# A nanobody against an Amycolatopsis helix-turn-helix regulator

The target was a helix-turn-helix transcriptional regulator from Amycolatopsis.

Target sequence: MFTEPAGVRIAGTRLRQLRKLTGSNLKTFAAQIGCSFQYLSQLERGTRKHVGPALFVRICDELEIARTQRRELIDESASEAAA

Starting nanobody, numbered sequentially along the chain: EVQLVESGGGVVQPGGSLRLSCAASGSTVRNNRLAWYRQAPGKQRELVALIRRDGSITSADSVKGRFTISRVNAKDTVYLQMNSLRPEDTALYYCYMLRFRPTGPSPYWGQGTLVTVSS

Backbone model:
């Protein structure tokens, strides 16, 4: 509780699904949000689990999802398991 | 039933211009994500330009200053104005719409229109 990570735990599988709907491949989408395609791939595959708040907002904006739907991209399963 | 029908492709000399049109039926273009993609022989499909729901536009660096995406909501039509065409612009050009519905976003692709730039 007192030492929570600064970033957002991202739901990588859902991110991949929504990115594919934009019609953009990894390289194109990564350029639009301002990161490397390798970094984006790590988020989608789950080998990197957290993303900073600013990048998380850019991801949501590029996916064009409503602010009320941003929870779809948050992986809450690990917060339930962490004590 | 949503359909996207492209037109305006053809053969043009280097330095020439073409305007591609994409007519949507079964859906409006208002408040949806719209794009033009292209695929040259032996290459991966690449983004040319997109217009977001809020009207903001992104274009590929290779076409900035030469190609302009636009939409006319009253006609349910998306355009790609292509100026100063080069041989490397030769490709099959696809219209794309991501339609936002309460049940989630739904993608639609046109059949493509061929642009050939050669002397």
């Amino acid at each position: 509780m007192f030492t929570e990570p600064a970033g957002v735990r991202i739901a990588g599988t859902r991110l991949r699904q929504l990115r594919k709907l934009t019609g953009s491949n990894l390289k194109t989408f990564a350029a639009q949000i301002g990161c490397s395609f390798q970094y984006l791939s790590q988020l989608e595959r789950g080998t990197r689990k957290h993303v900073g708040p600013a990048l998380f907002v850019r991801i949501c904006d590029e996916l064009e999802i409503a602010r009320t739907q941003r929870r779809e991209l948050i992986d809450e399963s690990a917060s339930e398991a962490a004590a | 039933e949503v359909q996207l029908v492209e037109s305006g492709g053809g053969v043009v000399q280097p330095g020439g211009s073409l305007r591609l049109s994409c007519a949507a039926s079964g859906s409006t273009v208002r408040n949806n994500r719209l794009a033009w993609y292209r695929q040259a022989p032996g290459k991966q499909r690449e983004l040319v330009a997109l217009i977001r729901r809020d009207g903001s536009i992104t274009s590929a660096d290779s076409v900035k200053g030469r190609f302009t995406i636009s939409r006319v909501n009253a006609k349910d039509t998306v355009y790609l104005q292509m100026n100063s065409l080069r041989p490397e612009d030769t490709a099959l050009y696809y219209c794309y719409m991501l339609r936002f519905r309460p049940t989630g976003p739904s993608p639609y692709w046109g059949q493509g229109t061929l642009v050939t730039v050669s002397s």

All structures and outcomes described here were computed by a model, and none was measured experimentally.

## The acidic patch and its neighbors

The first variant carried R33N in CDR1. The nanobody's Arg33 had formed salt bridges with target Glu62 and Glu64 and a hydrogen bond to the Glu62 backbone. The mutation was predicted to impair binding severely, and no reliable complex emerged. Asparagine, short and neutral, probably could not replace a long cation between two carboxylates.

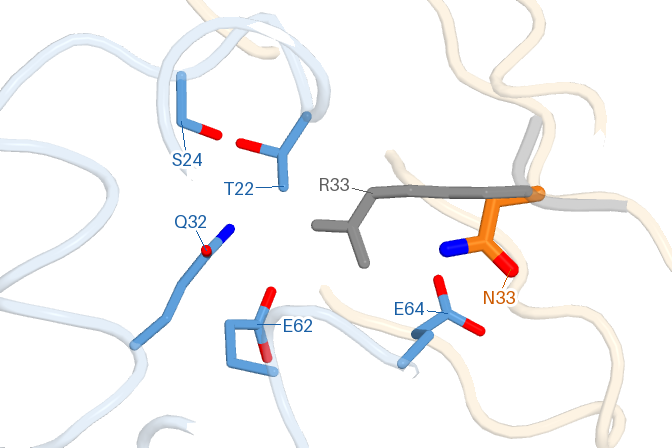
R33N overlaid on the parent's pose near target Thr22, Glu62 and Glu64, with the old side chain gray, the new one orange and target residues blue. Throughout, dashed lines are the polar contacts of just the one model drawn; a bond that most other predictions lack is treated as absent in the text.

In CDR2, R53K replaced an arginine that lay against target Glu64 and made backbone hydrogen bonds with it. Predicted binding was essentially unchanged, and the starting design remained the parent. Lysine kept the same contacts, suggesting that they did not require a guanidinium group.

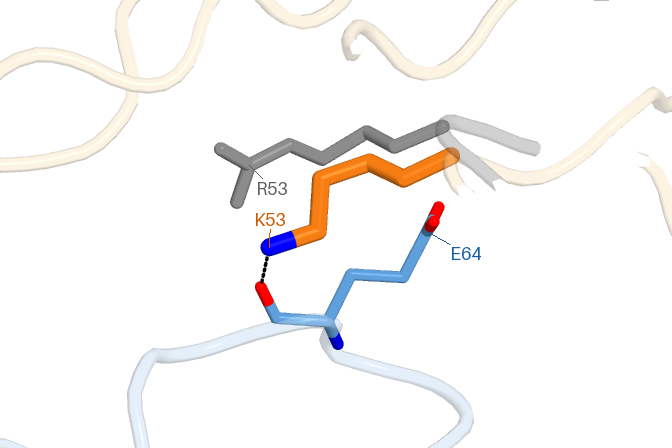
R53K beside target Glu64.

The next variant combined L50T, R53K, T58Y and F100Y. Leu50 had grazed target Gln32 and Glu62, Thr58 had no stable partner, and both Arg53 and Phe100 rested on Glu64. This set was computed to be favorable and became the parent.

The pose shifted. Tyr100 hydrogen-bonded to the target's Leu63 backbone and packed against Ile65, Tyr58 met Thr28, and Thr50 skimmed Thr22. Elsewhere, the nanobody's Arg33, Leu47 and Arg101 gained contacts with target Thr22, Gly23 and Gln69, respectively. The tyrosines plausibly helped, although this variant could not apportion the credit.

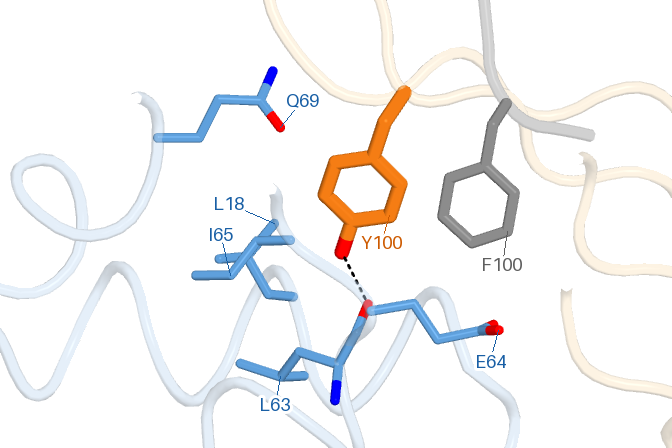
F100Y near target Leu63, Glu64 and Ile65.

L34V, T50L, K53R and Y58N followed together. Leu34 had no lasting target contact, while Thr50 skimmed target Thr22, Lys53 held Glu64 and Tyr58 lay on Thr28. The combination was predicted to impair binding and was dropped. Arg53 preserved its position's contacts, but Asn58 only brushed the target, and the nanobody's Leu47 left Gly23. Reduced packing may have outweighed a new hydrogen bond from Arg33 to the target's Thr22 backbone.

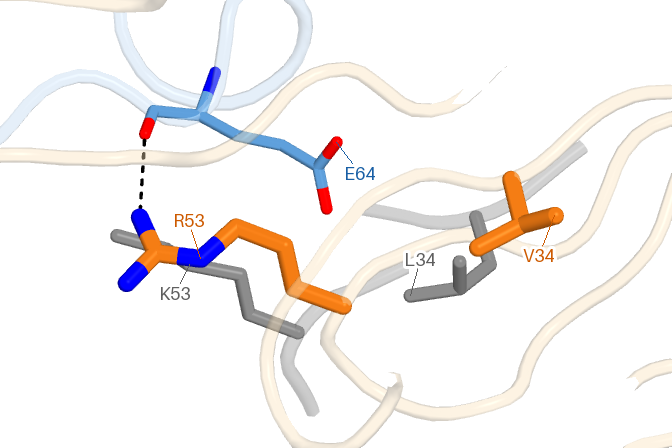
K53R and L34V, with target Glu64.

## Around Leu21 and Glu62

Another variant joined Y58M with Y96W, L98Y and P107Y in CDR3. Tyr58 had covered target Thr28, Tyr96 had hydrogen-bonded to the Leu21 backbone, and Leu98 and Pro107 had packed against Leu21. The changes were computed to be strongly unfavorable, leaving no dependable pose. Three larger side chains may have crowded the target's Leu21.

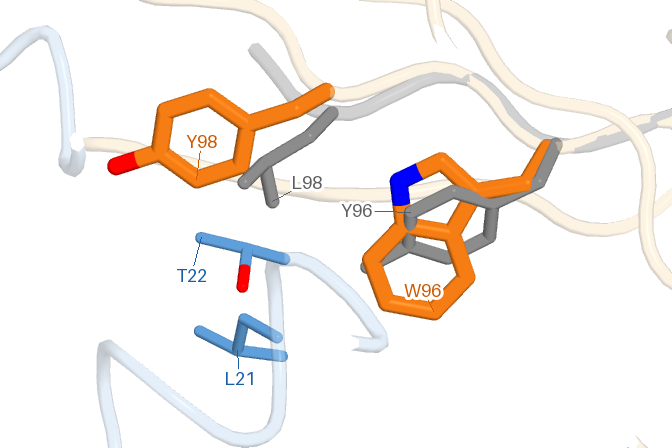
L98Y and Y96W overlaid on the parent's pose at target Leu21 and Thr22.

R33H replaced the arginine that bridged target Glu62 and Glu64 and now also touched Thr22. It was predicted to impair binding sharply, and the model could not place the nanobody with confidence. Like asparagine, histidine probably lacked the reach and steady positive charge needed here.

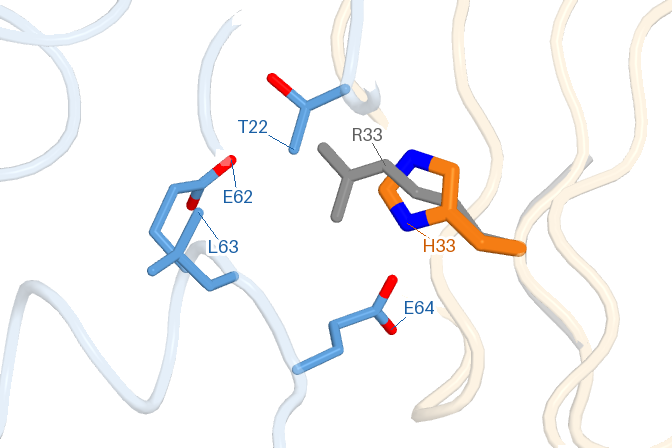
R33H overlaid on the parent's pose near target Thr22, Glu62 and Glu64.

R33G was then combined with K53A, Y100F and P107N. The original residues had engaged, in order, the target's glutamate pair, Glu64, Leu63 with Ile65, and Leu21. The computed result was highly unfavorable, with no credible pose. Losing Arg33 might have sufficed, though the other mutations could have contributed.

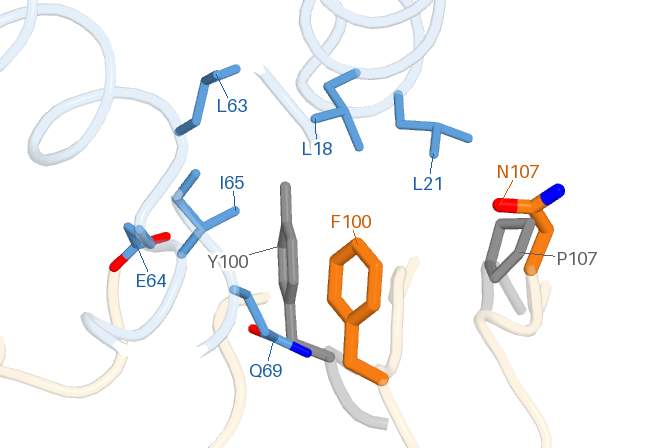
Y100F and P107N overlaid on the parent's pose near target Leu21, Leu63 and Ile65.

R52K changed a CDR2 arginine that formed a salt bridge with target Glu62 and leaned on Glu64. This mutation was predicted to improve binding, and the variant became the parent. Lysine retained both contacts and added packing against Glu62. The nanobody's Tyr58 also gained a hydrogen bond to target Thr28, as did the Pro102 backbone to Gln69. The smaller cationic group perhaps let the surfaces settle together more closely.

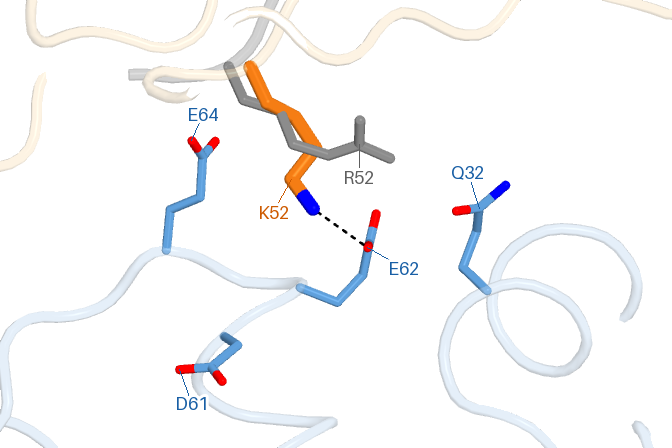
R52K near target Glu62 and Glu64.

Next came R33H with Y58R, G104F and P107L. Arg33 had paired with the target's two glutamates, Tyr58 had bonded to Thr28, Gly104 had grazed Gln69, and Pro107 had covered Leu21. A large impairment of binding was predicted, and the pose became uncertain. Because R33H alone had done likewise, little could be inferred about its companions.

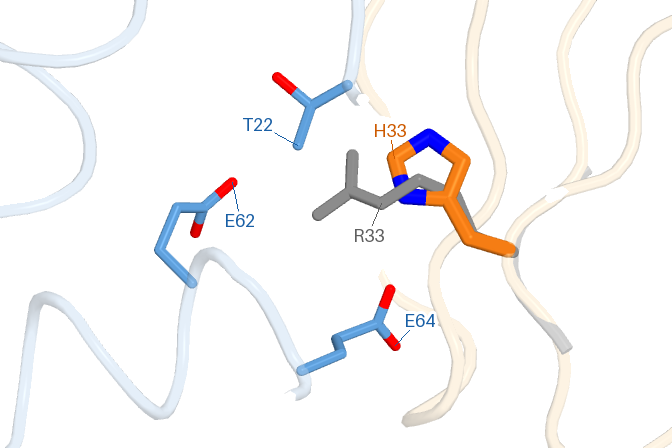
R33H overlaid on the parent's pose beside target Thr22, Glu62 and Glu64.

## From Thr28 to Gln69

Y58L removed the nanobody ring that packed and hydrogen-bonded against target Thr28. The mutation was computed to be roughly neutral, so the parent was retained. Leucine packed against target Gln32 instead, while the nanobody's Tyr37 lost its hydrogen bond to Gly23. Position 58 apparently needed neither an aromatic ring nor its hydrogen bond.

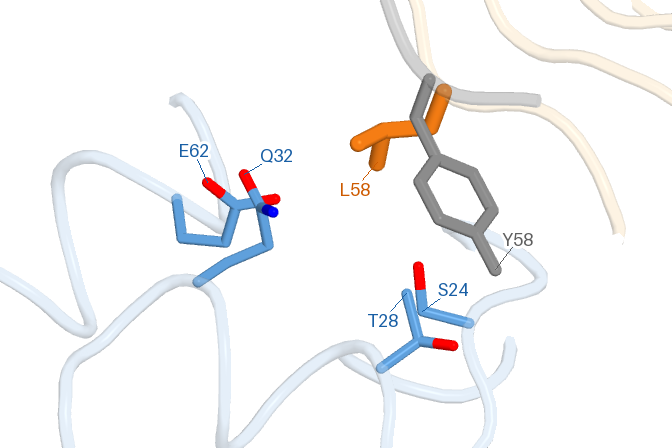
Y58L near target Thr28 and Gln32.

K52R, K53R, Y100F and R101S were introduced together. The lysines had engaged target Glu62 and Glu64, Tyr100 had bonded to the Leu63 backbone, and the Arg101 backbone had bonded to Gln69. The variant was computed to be unfavorable and was set aside. Both new arginines kept the main contacts, but hydrogen bonds from positions 58, 100 and 101 disappeared, a plausible combined cost.

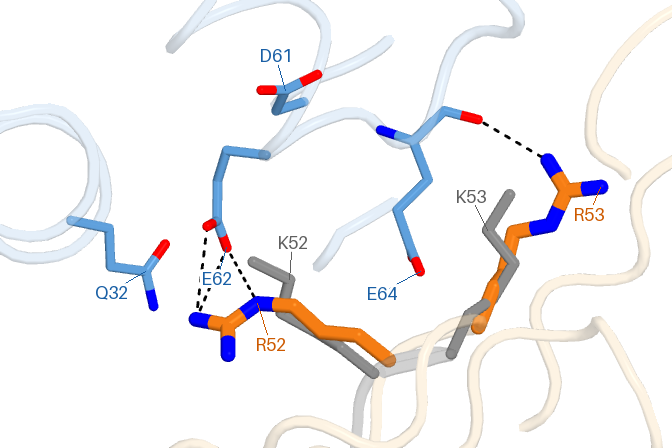
K52R and K53R near target Glu62 and Glu64.

The pair D54R and P105L altered an aspartate at the fringe of target Glu64 and a proline resting on Leu18 and Leu21. Binding was predicted to improve, and this variant became the parent.

Arg54 bonded through its backbone to target Glu64, Leu105 packed against Ile65, and Leu98 gained contact with Thr22, although Tyr37 and Tyr58 each lost a hydrogen bond. Removing a negative charge beside the target's glutamate and adding hydrophobic contact at Ile65 could both have helped, but neither was tested alone.

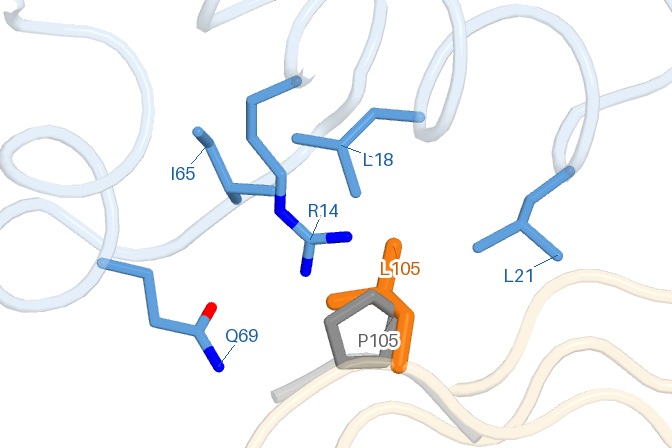
P105L near target Leu18, Leu21 and Ile65.

## Glu64 and the flanking Leu63 and Ile65

A further variant carried K52R, R54D, Y58V and P107N, at positions that had contacted target Glu62, Glu64, Thr28 and Leu21, respectively. It was predicted to impair binding greatly and yielded no trustworthy complex. Renewed charge repulsion and a polar residue facing the target's Leu21 were possible causes.

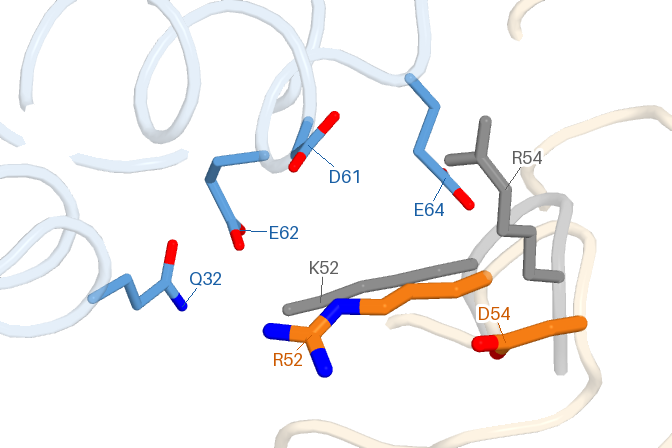
K52R and R54D overlaid on the parent's pose near target Glu62 and Glu64.

Y100F alone removed the hydroxyl from a tyrosine that hydrogen-bonded to the target's Leu63 backbone and packed against Glu64 and Ile65. The computed effect was markedly unfavorable. Phe100 retained only the Glu64 contact, Arg54 lost its bond to that residue, and Leu105 moved from target Ile65 to Leu21. The hydroxyl therefore seemed to anchor CDR3 and support neighboring contacts.

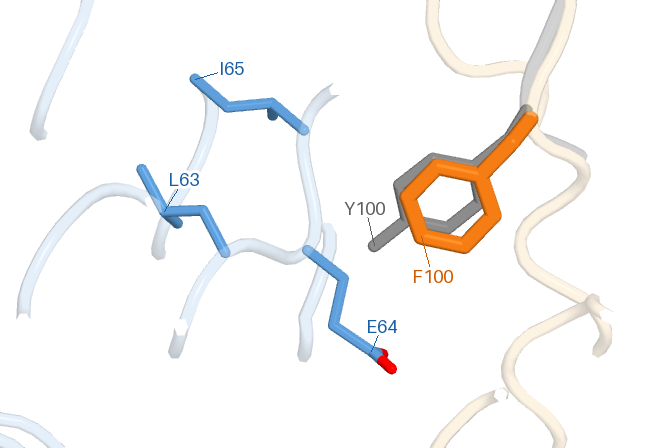
Y100F near target Leu63, Glu64 and Ile65.

K52R and R54D appeared again, now with Y58N and P102D. The parent's residues had touched target Glu62, Glu64, Thr28 and, faintly, Gln69. This set was predicted to impair binding substantially. Arg52 kept the salt bridge, but Asp54 put a negative charge close to Glu64, and Asn58 merely grazed Gln32. Asp102 remained peripheral. Repulsion and lost packing probably both contributed.

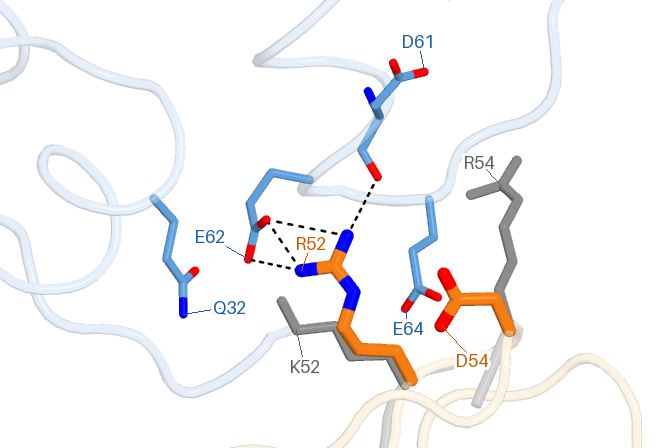
K52R and R54D beside target Glu62 and Glu64.

L98S was paired with Y100F. Leu98 had covered target Leu21 and Thr22, while Tyr100 had engaged Leu63, Glu64 and Ile65. The pair was computed to be very unfavorable, and no convincing pose remained. Serine may have compounded the missing hydroxyl by giving up hydrophobic packing.

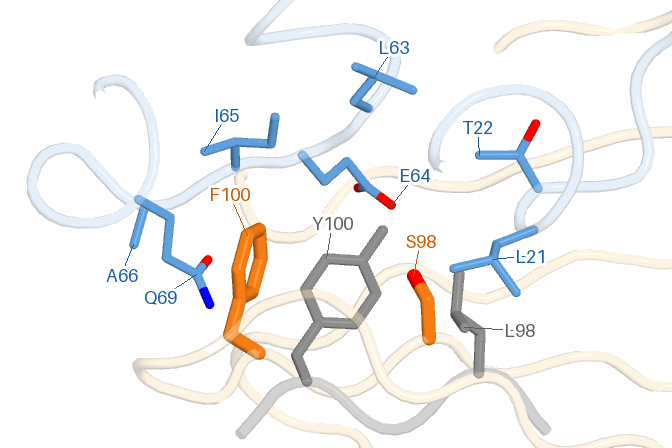
Y100F and L98S near target Leu21, Thr22, Leu63 and Ile65.

K52R, Y96I, Y100I and L105H together changed the partners of target Glu62, the Leu21 backbone, the Leu63 backbone and Ile65, respectively. Binding was predicted to be severely impaired, with no reliable placement. The isoleucines could not supply the tyrosines' side-chain hydrogen bonds, a likely but unisolated cause.

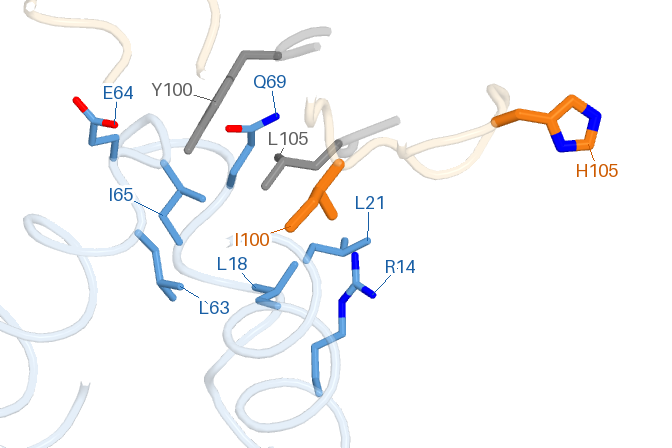
Y100I and L105H overlaid on the parent's pose near target Leu21, Leu63 and Ile65.

## What the target asked of a binder

The best design carried L50T, R52K, R53K, D54R, T58Y, F100Y and P105L. Its modelled interface was confident, and it was predicted to bind far better than the starting nanobody.

Final sequence: EVQLVESGGGVVQPGGSLRLSCAASGSTVRNNRLAWYRQAPGKQRELVATIKKRGSIYSADSVKGRFTISRVNAKDTVYLQMNSLRPEDTALYYCYMLRYRPTGLSPYWGQGTLVTVSS

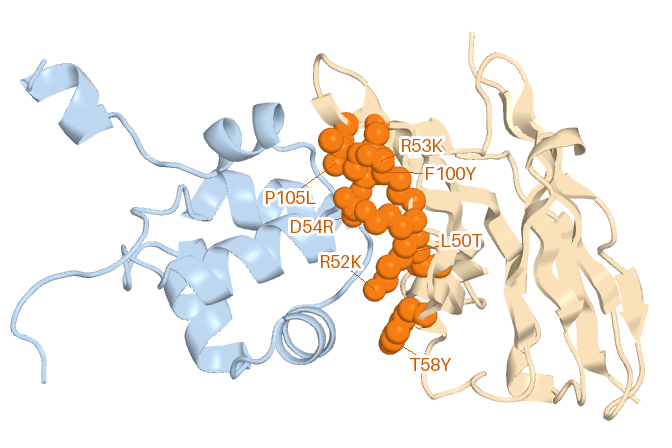
The final complex, with the target pale blue, the nanobody pale orange and side chains that differ from the start as orange spheres.

The predictions favored positive charge facing target Glu62 and Glu64. On the nanobody, this meant arginine at 33, lysine over arginine at 52, and either at 53. Arg54 with Leu105 was preferred to aspartate with proline. Tyrosine was favored at 100, where its hydroxyl reached the target's Leu63 backbone, whereas position 58 accepted tyrosine or leucine.

Around target Leu21, the predictions supported keeping the nanobody's Tyr96, Leu98 and Pro107, although these were changed only in combinations. They argued most directly against replacing Arg33 with a shorter, neutral residue or removing the Tyr100 hydroxyl, and more tentatively against an acid near target Glu64 or bulkier or more polar side chains against Leu21.